# Designing a nanobody against a DUF481 protein

A tryptophan, followed along its strand by two glutamates, marks the site studied here on a DUF481 domain-containing protein from Flammeovirga. The binder is a nanobody. All structures and binding changes described here are computed predictions, not laboratory observations.

The target sequence: MRYLLLLITIFYSYHLQAQILNVEKARLDQGDSVHWVGNIALNYRLINQQIRTQGGGLKTNFARVGKVNDLVLISDLSFLNSEGFDLLQNGFIHGRIEFLKNRKISYEVFSQLQYDQVKGMNERFLIGGNFRYNPIDNDTDHLAIGLGSFYENENWYWEEVTDNETIVTKAQPSIARWNLYITYRSDISDHVFFNFTTYFQSKYSTMDAYRISTVANLNFKISKKLYFNNNFTLWYENQPYVPIDKLNYTIINGIGYNF

The starting nanobody: EVQLVESGGGVVQPGGSLRLSCAASGFTISDYNLYWYRQAAGIERELIASITSRGSEFYVDSVKGRFTISRDNSENTMYLQMNSLRAEDTGLYYCASADPDGRFRRRRKPRYWGQGTLVTVSS

Here is the predicted structure of the unmutated complex.
Amino acid sequence: MRYLLLLITIFYSYHLQAQILNVEKARLDQGDSVHWVGNIALNYRLINQQIRTQGGGLKTNFARVGKVNDLVLISDLSFLNSEGFDLLQNGFIHGRIEFLKNRKISYEVFSQLQYDQVKGMNERFLIGGNFRYNPIDNDTDHLAIGLGSFYENENWYWEEVTDNETIVTKAQPSIARWNLYITYRSDISDHVFFNFTTYFQSKYSTMDAYRISTVANLNFKISKKLYFNNNFTLWYENQPYVPIDKLNYTIINGIGYNF
Amino acid sequence: EVQLVESGGGVVQPGGSLRLSCAASGFTISDYNLYWYRQAAGIERELIASITSRGSEFYVDSVKGRFTISRDNSENTMYLQMNSLRAEDTGLYYCASADPDGRFRRRRKPRYWGQGTLVTVSS
């Protein structure tokens, strides 16, 4: 059972990472004219074996690339319903506008709605802004550093259910946080590609109440036929509002051969 | 026989400290989430701190920064260090354990409880 929940966490975390990467790539694709790029994907699966499982998701990525401003809209919504287990839902909707995108320093305004029932987050709403500094931006490497803040309103709910009792923990914080992020992408060689994004989000009042969110990819084209891909995601909260593990991570490795 | 036994309770002045222990027998705590609950007179038992089988601590706001939960798997014992005690901390303190997998399965395992140890904070 623990490994099934880990697989569910891996799946949802992987979707989050991929969408963040696509947003950064769309920002870096500059054209002479205003244009739109995007995709929408739906999936559904039904597994009717000894345990019946239903799952599905909606993923959208949508960007309006302007001359001076970019607009980005991302959705990733998922559900999983397995016989003998509670319904699990997670997802987010993210909107962002970057202003003065062609400058070394730009700024952005963003808003997000999020939920993650695996860790007890029924709802997270945030709205904020960042200054974004792009010290490296060439054909092979891109480095950006963002600093700003956001206001968030969250609803946490956690049930400890045993054979003979149910105990509930809940919290509804409304706070402001500092938001620091680093994003880096590199075509290290024709055969090695690396990217990662890390967020550090701390309460205004103390640095000892913080969250770290990381997504990283390392991909090898070992040959024309052989490839090896690695994805890593991490969420860490040092002072959770409900009695959950502070560290959550996903590691996905894949090796393939074309013949 | 499965048992959880609390100890270390007593009478202490405001601002003082106490260390509670919860010794387990009949099972190994390393695979369990462990909890401290508090019950004041006329009030329902409330969770105040927990530590997961992986070592992650959780505290409610009323004790955060003053109380520290820990576990010693080699001694099969959990602890609660209580500093800067206040009158409202007075109550009966219970330890408890639960299978970390039980939240997601319909076939739950029982929670084990201790008998409680009394903490009185008064001048």
């Amino acid at each position: 059972m623990r490994y099934l929940l880990l697989l569910i966490t891996i799946f949802y975390s992987y979707h989050l990472q991929a969408q963040i990467l696509n947003v950064e790539k769309a920002r870096l694709d500059q054209g002479d004219s205003v244009h739109w790029v995007g995709n929408i994907a739906l999936n559904y699966r039904l597994i009717n074996q000894q345990i019946r499982t239903q799952g599905g998701g909606l993923k959208t990525n949508f960007a309006r690339v302007g001359k001076v401003n970019d607009l980005v809209l991302i959705s990733d919504l998922s559900f999983l319903n397995s016989e003998g287990f509670d319904l699990l839902q997670n997802g987010f909707i993210h909107g962002r506008i970057e202003f003065l995108k062609n400058r070394k320093i730009s700024y952005e305004v963003f808003s997000q709605l999020q939920y993650d029932q695996v860790k007890g987050m029924n709802e997270r709403f945030l709205i904020g802004g960042n200054f974004r500094y792009n010290p490296i931006d060439n054909d092979t490497d891109h480095l950006a550093i963002g600093l700003g803040s956001f206001y968030e309103n969250e609803n946490w709910y956690w049930e400890e259910v045993t054979d003979n009792e149910t105990i509930v923990t809940k919290a509804q914080p409304s706070i402001a946080r500092w938001n620091l992020y680093i994003t880096y992408r590199s075509d290290i060689s024709d055969h090695v590609f690396f990217n990662f994004t890390t967020y550090f989000q701390s309460k205004y009042s103390t640095m000892d109440a913080y969250r770290i969110s990381t997504v990283a990819n390392l991909n090898f084209k070992i040959s024309k036929k052989l490839y090896f891909n690695n994805n890593f995601t991490l969420w860490y909260e040092n002072q959770p509002y409900v009695p959950i593990d502070k560290l959550n991570y996903t590691i996905i490795n894949g090796i393939g051969y074309n013949f | 026989e499965v048992q959880l036994v609390e100890s270390g309770g007593g009478v202490v002045q405001p601002g003082g400290s106490l260390r509670l222990s919860c010794a387990a027998s009949g099972f190994t705590i390393s695979d369990y989430n462990l909890y401290w609950y508090r019950q004041a007179a006329g009030i329902e038992r409330e969770l105040i701190a927990s530590i997961t089988s992986r070592g992650s601590e959780f505290y409610v706001d009323s004790v955060k920064g003053r109380f520290t939960i820990s576990r010693d798997n080699s001694e099969n014992t959990m602890y609660l260090q209580m500093n800067s005690l206040r009158a409202e901390d007075t109550g009966l303190y219970y330890c408890a354990s639960a299978d970390p997998d039980g939240r997601f399965r319909r076939r739950r395992k029982p929670r084990y409880w201790g008998q409680g140890t009394l903490v009185t904070v008064s001048s």

Residues are numbered sequentially along each chain, not by an antibody scheme. Each step edits the running best and is compared with it.

1. What does R111K do in the nanobody's CDR3 loop? Predicted binding is weaker, and the starting design stays. R111 rests against target T162, whereas the lysine variant cannot be placed reliably. Since the positive charge is preserved, arginine's reach or flat end group may matter here.

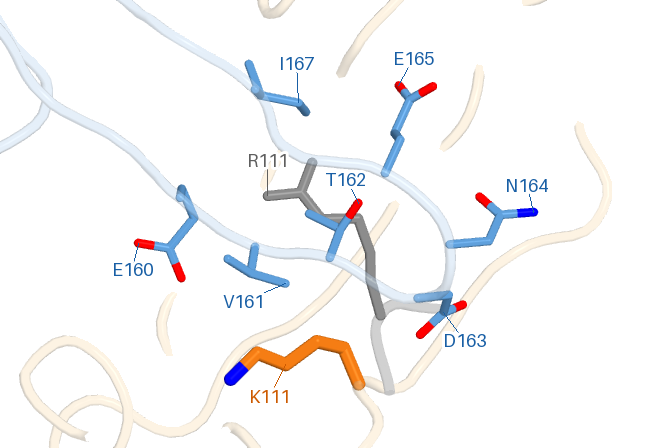
R111K near target E160, V161 and T162, with the old side chain in gray, the new one in orange and target residues in blue. The close-ups each come from a single predicted structure, whose polar contacts are dashed; some don't hold up in repeat predictions, and the text doesn't count them.

2. How does D101G, also in CDR3, fare? It scores below the running best and is dropped. D101 has no lasting contact with the target, and the variant's position is uncertain, so contacts do not explain the result. Glycine may make the loop too flexible.

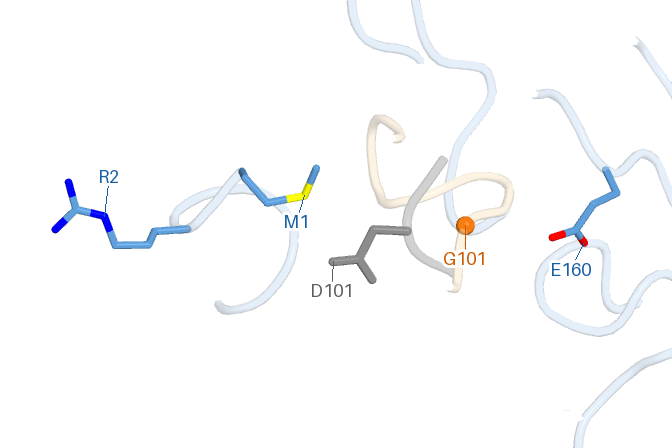
D101G, shown with target M1, R2 and E160.

3. What follows from F58T/R111Q, in CDR2 and CDR3? The pair comes out far behind in the prediction and is discarded. The ring of F58 lies against target T169 and the largely nonpolar stretch P240, Y241, V242 and P243, while R111 meets target T162. No dependable pose emerges for the variant. A small threonine probably cannot cover the same patch, but either edit could contribute to the loss.

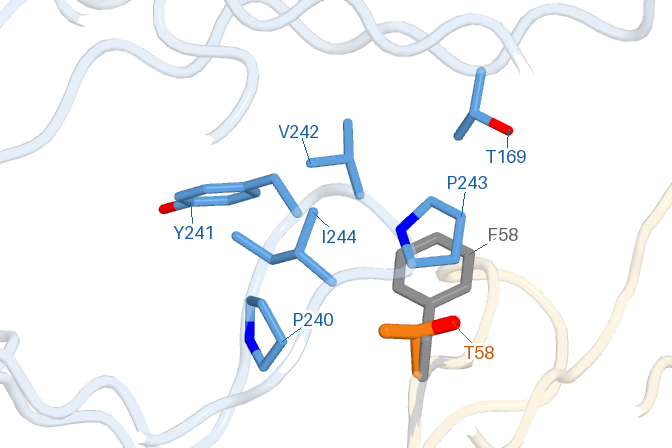
F58T near target T169 and P240 to I244, with the variant laid onto the earlier design's pose.

4. How does E57N in CDR2 affect the design? It is expected to be a much weaker binder, so E57 stays. The glutamate forms a salt bridge with target K246, which the shorter, neutral asparagine cannot do. That is a plausible cause, although the variant's placement is too uncertain to confirm it.

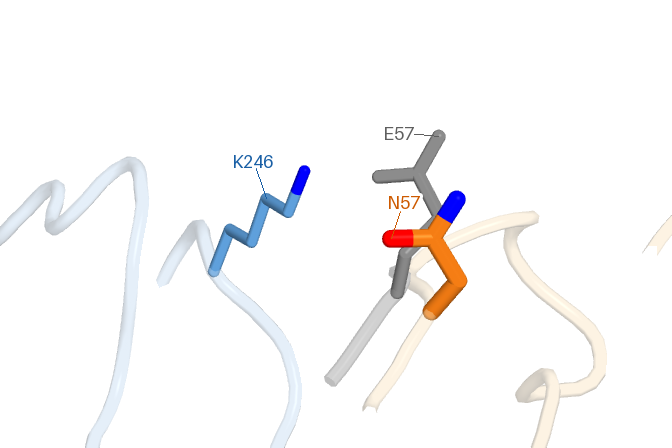
E57N beside target K246.

5. Where does R103F in CDR3 leave the design? It scores far below the running best and is set aside. R103 lies against target W158, and a positive side chain can pair favorably with an aromatic ring. Phenylalanine may lose that attraction or reshape the loop, but there is no trustworthy pose in which to check.

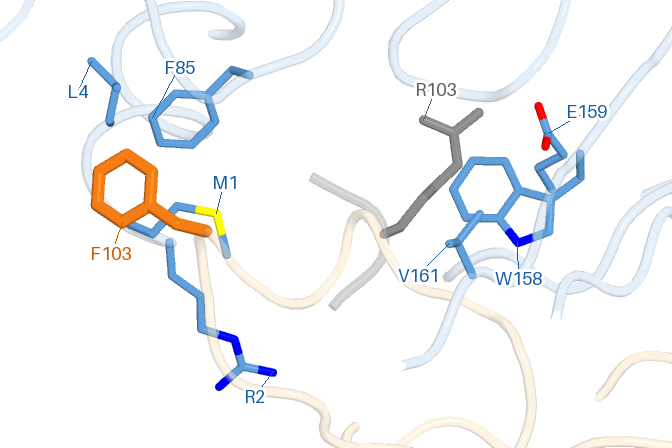
R103F near target F85, W158 and E159, with the variant laid onto the earlier design's pose.

6. What is the effect of P110I in CDR3? Predicted binding is stronger, and this becomes the running best. P110 only grazes target D163, whereas I110 sits against target E160 and T162 and forms a backbone-to-backbone hydrogen bond with target V161. Unlike proline, isoleucine has a backbone NH, which may help the loop pair with the target strand. The pose also shifts. Binder R106 gains hydrogen bonds to target Q117 and N122 and contact with W158, while binder R103, R108 and R111 lose their packing against target W158, V161 and T162, respectively.

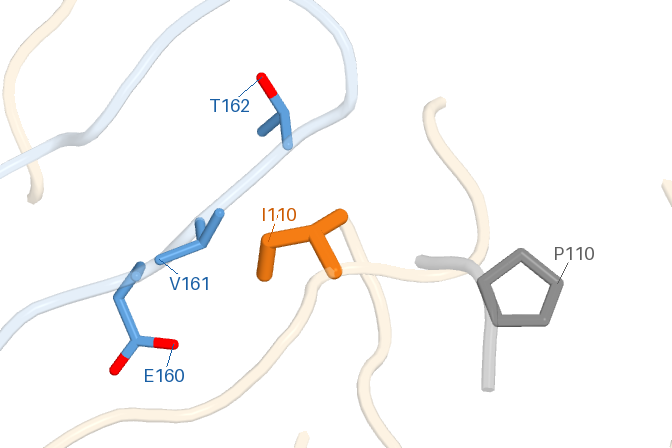
P110I beside target E160, V161 and T162, with the old binder laid onto the new pose.

7. With I110 in place, how does R103Q compare? The prediction is about level, and the edit is not carried forward. In the shifted pose neither arginine nor glutamine holds a stable contact with the target, which may be why the exchange matters little.

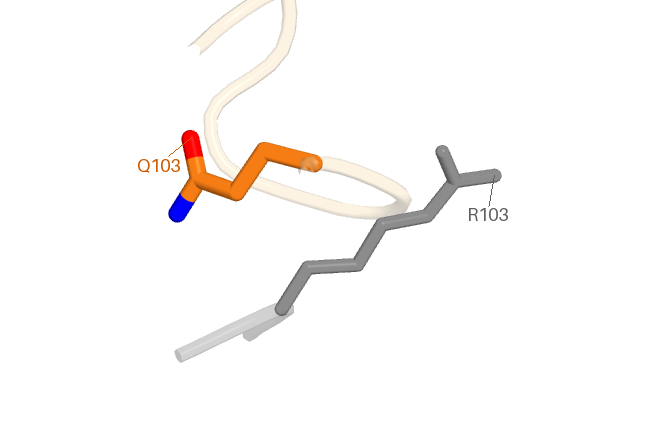
R103Q, with the old binder laid onto the new pose and no target residue near enough to draw.

8. What happens with Y35V/R105I, in CDR1 and CDR3? The variant comes out ahead in the prediction, and both edits join the running best. Y35 presses against target E160, which the smaller valine hardly reaches. That glutamate now accepts a hydrogen bond from binder Y37 and forms a salt bridge with binder R108, suggesting that valine makes room for them. Meanwhile, position 105 trades contact with target F85 for D86, Q89, Q117 and V118, the last a natural nonpolar partner for isoleucine. Neither edit can be credited alone.

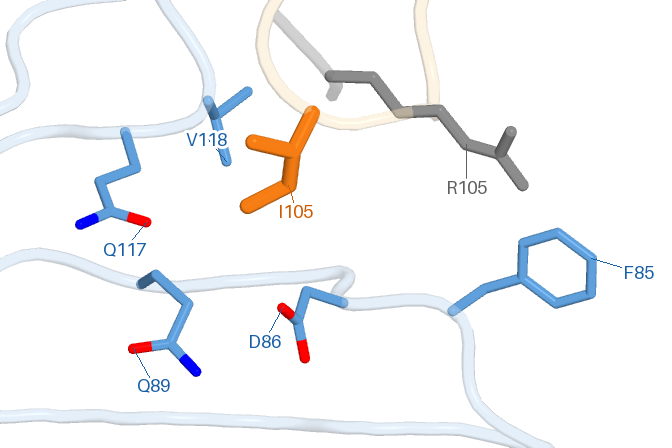
R105I among target F85, D86, Q89, Q117 and V118.

9. How does F104T/R106G in CDR3 turn out? Predicted binding is essentially unchanged, and the running best stands. Position 104 loses contact with target F85. Position 106 gives up arginine's hydrogen bonds to target Q117 and N122 and its packing against Y157 and W158. Yet glycine keeps the backbone bonds to target V118 and E159 and adds one to Q117, while binder L47 and I105 pick up target E160 and L88, respectively. The backbone may matter most here, or gains may offset losses.

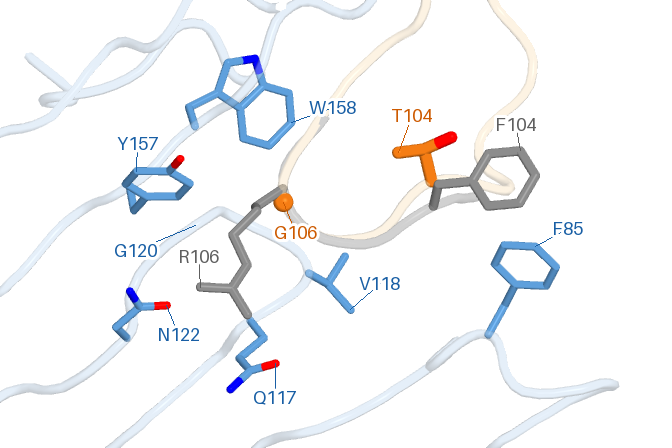
F104T/R106G with target F85, Q117, V118, N122, Y157 and W158.

10. What does R107I do in the same loop? The variant is expected to be a weaker binder and is dropped. Either side chain touches target E159 and V161, but only arginine forms a salt bridge with E159. Added packing between binder I105 and target L88, and a hydrogen bond from binder R108 to the backbone of target P243, apparently do not make up for that charge pairing.

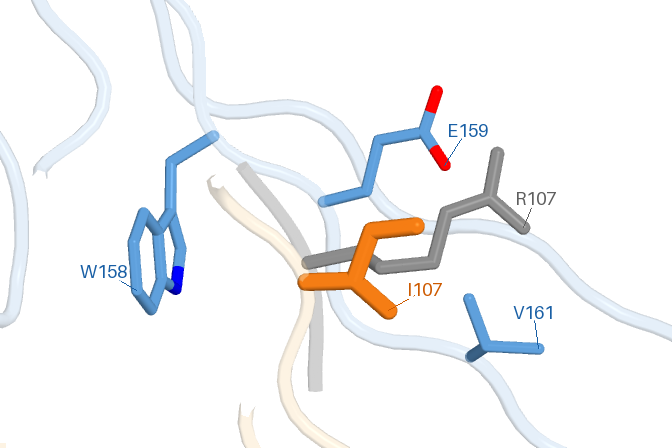
R107I beside target W158, E159 and V161.

11. How does the design respond to F58L? Predicted binding is much weaker, so F58 stays. Leucine still meets target Y241, V242 and P243 but misses P240. Elsewhere, binder L47, I105 and R108 lose contact with target P243, V118 and W158, respectively. The broad, flat ring may seat the whole nanobody in a way that a branched nonpolar side chain cannot.

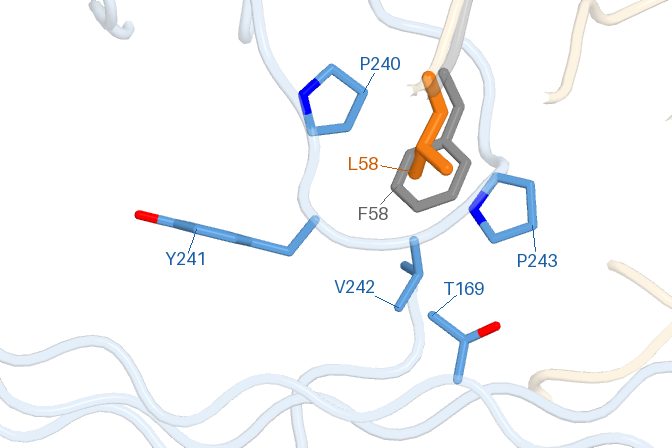
F58L against target T169 and P240 to P243.

12. What comes of V35Y/F58M? It scores below the running best, and neither edit is kept. Methionine spans target P240 to P243 as phenylalanine does, and binder E57 regains its salt bridge with target K246. The restored tyrosine lies against target E160 and P243, while binder Y37 loses its hydrogen bond to E160 and binder R108 its salt bridge. This mirrors step 8 and suggests that tyrosine crowds out those partners, though losing the ring at 58 may also cost something.

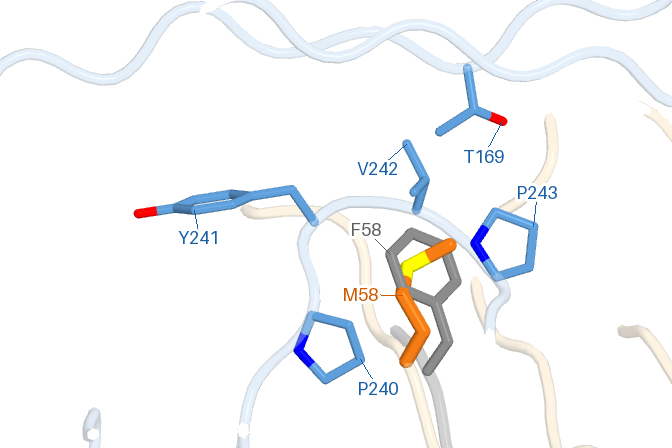
F58M against target T169 and P240 to P243.

13. Where does R106Y stand? It comes out behind in the prediction and is discarded. Tyrosine stays against target W158 and hydrogen-bonds to D86, but the bonds to target Q117 and N122 disappear, as do the backbone bonds to V118 and E159. Binder R103 and R107 gain contacts with target F85 and D86, respectively. Because the glycine variant of step 9 keeps its backbone bonds and scores about level, their loss is the likelier cause here.

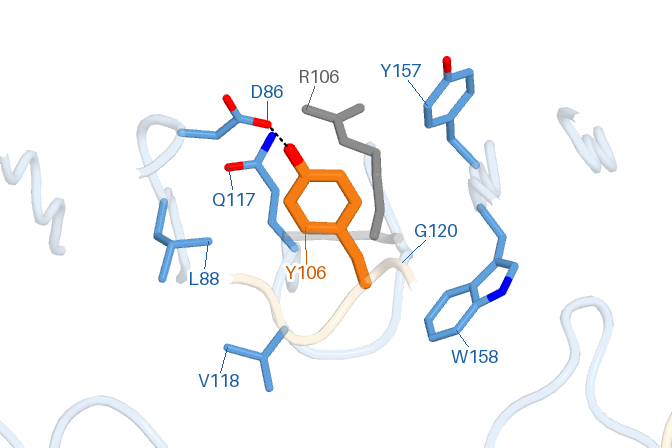
R106Y among target D86, Q117, V118, Y157 and W158.

14. What does R103Q do on the present running best? This time it scores above its parent and is carried forward. Arginine has no persistent target contact, and glutamine merely brushes target L87, so the contacts offer little explanation. The contrast with step 7 suggests that the effect depends on the surrounding sequence.

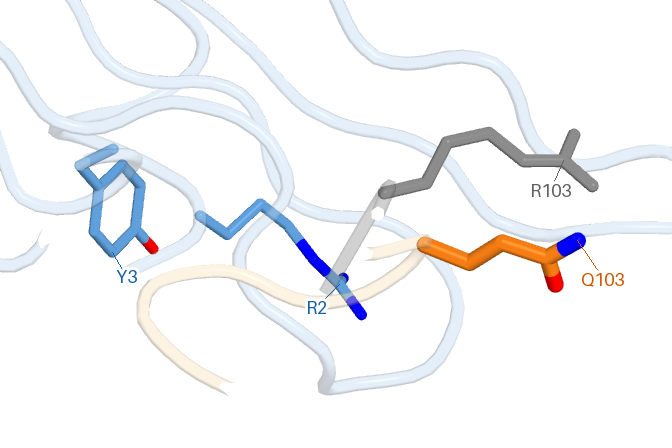
R103Q, shown with target R2 and Y3.

15. How does R108W in CDR3 compare? Predicted binding is weaker, and arginine stays. Tryptophan preserves the packing against target W158, E160 and P243 and the backbone bonds to E159 and V161, but it cannot form the salt bridge with E160. Binder Y37 also loses its hydrogen bond to that glutamate, and binder R106 its backbone bond to target V118. Bulk seems a poor substitute for charge here.

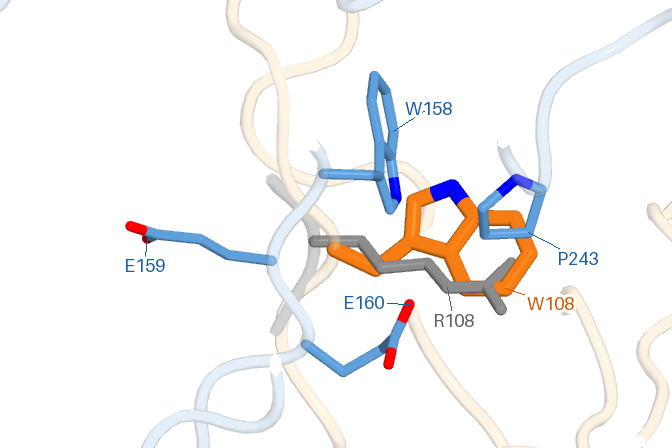
R108W beside target W158, E159, E160 and P243.

The best design overall is that of step 14, carrying Y35V/R103Q/R105I/P110I. It is expected to be a far stronger binder than the start, although confidence in its modelled interface is moderate.

Its sequence: EVQLVESGGGVVQPGGSLRLSCAASGFTISDYNLVWYRQAAGIERELIASITSRGSEFYVDSVKGRFTISRDNSENTMYLQMNSLRAEDTGLYYCASADPDGQFIRRRKIRYWGQGTLVTVSS

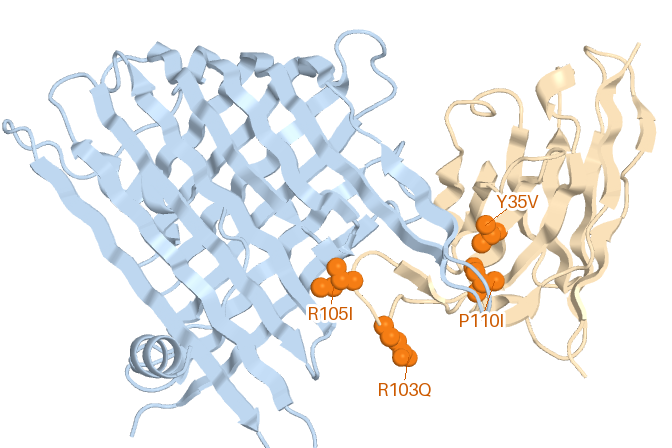
The final complex, with the target in pale blue, the binder in pale orange and the side chains changed by Y35V/R103Q/R105I/P110I as orange spheres.

The predictions favor a CDR3 whose backbone, at binder positions 106, 108 and 110, hydrogen-bonds to the target strand at E159 and V161. Isoleucine suits 110 better than proline, and arginines at 107 and 108 complement target E159 and E160. A small valine at binder 35 and an isoleucine at 105, next to target V118, are favored as a pair. Glutamine at binder 103 is neutral or helpful once I110 is present.

In CDR2, the predictions favor phenylalanine at 58 against target P240 to P243, with binder T52, R54 and S56 engaging target D245 in the model. They also prefer glutamate to asparagine at binder 57, at least in the starting design. They argue against replacing the ring at 58, trading the salt-bridging arginines for nonpolar bulk, or placing tyrosine at 106, and, in the starting design, against D101G, R103F and R111K.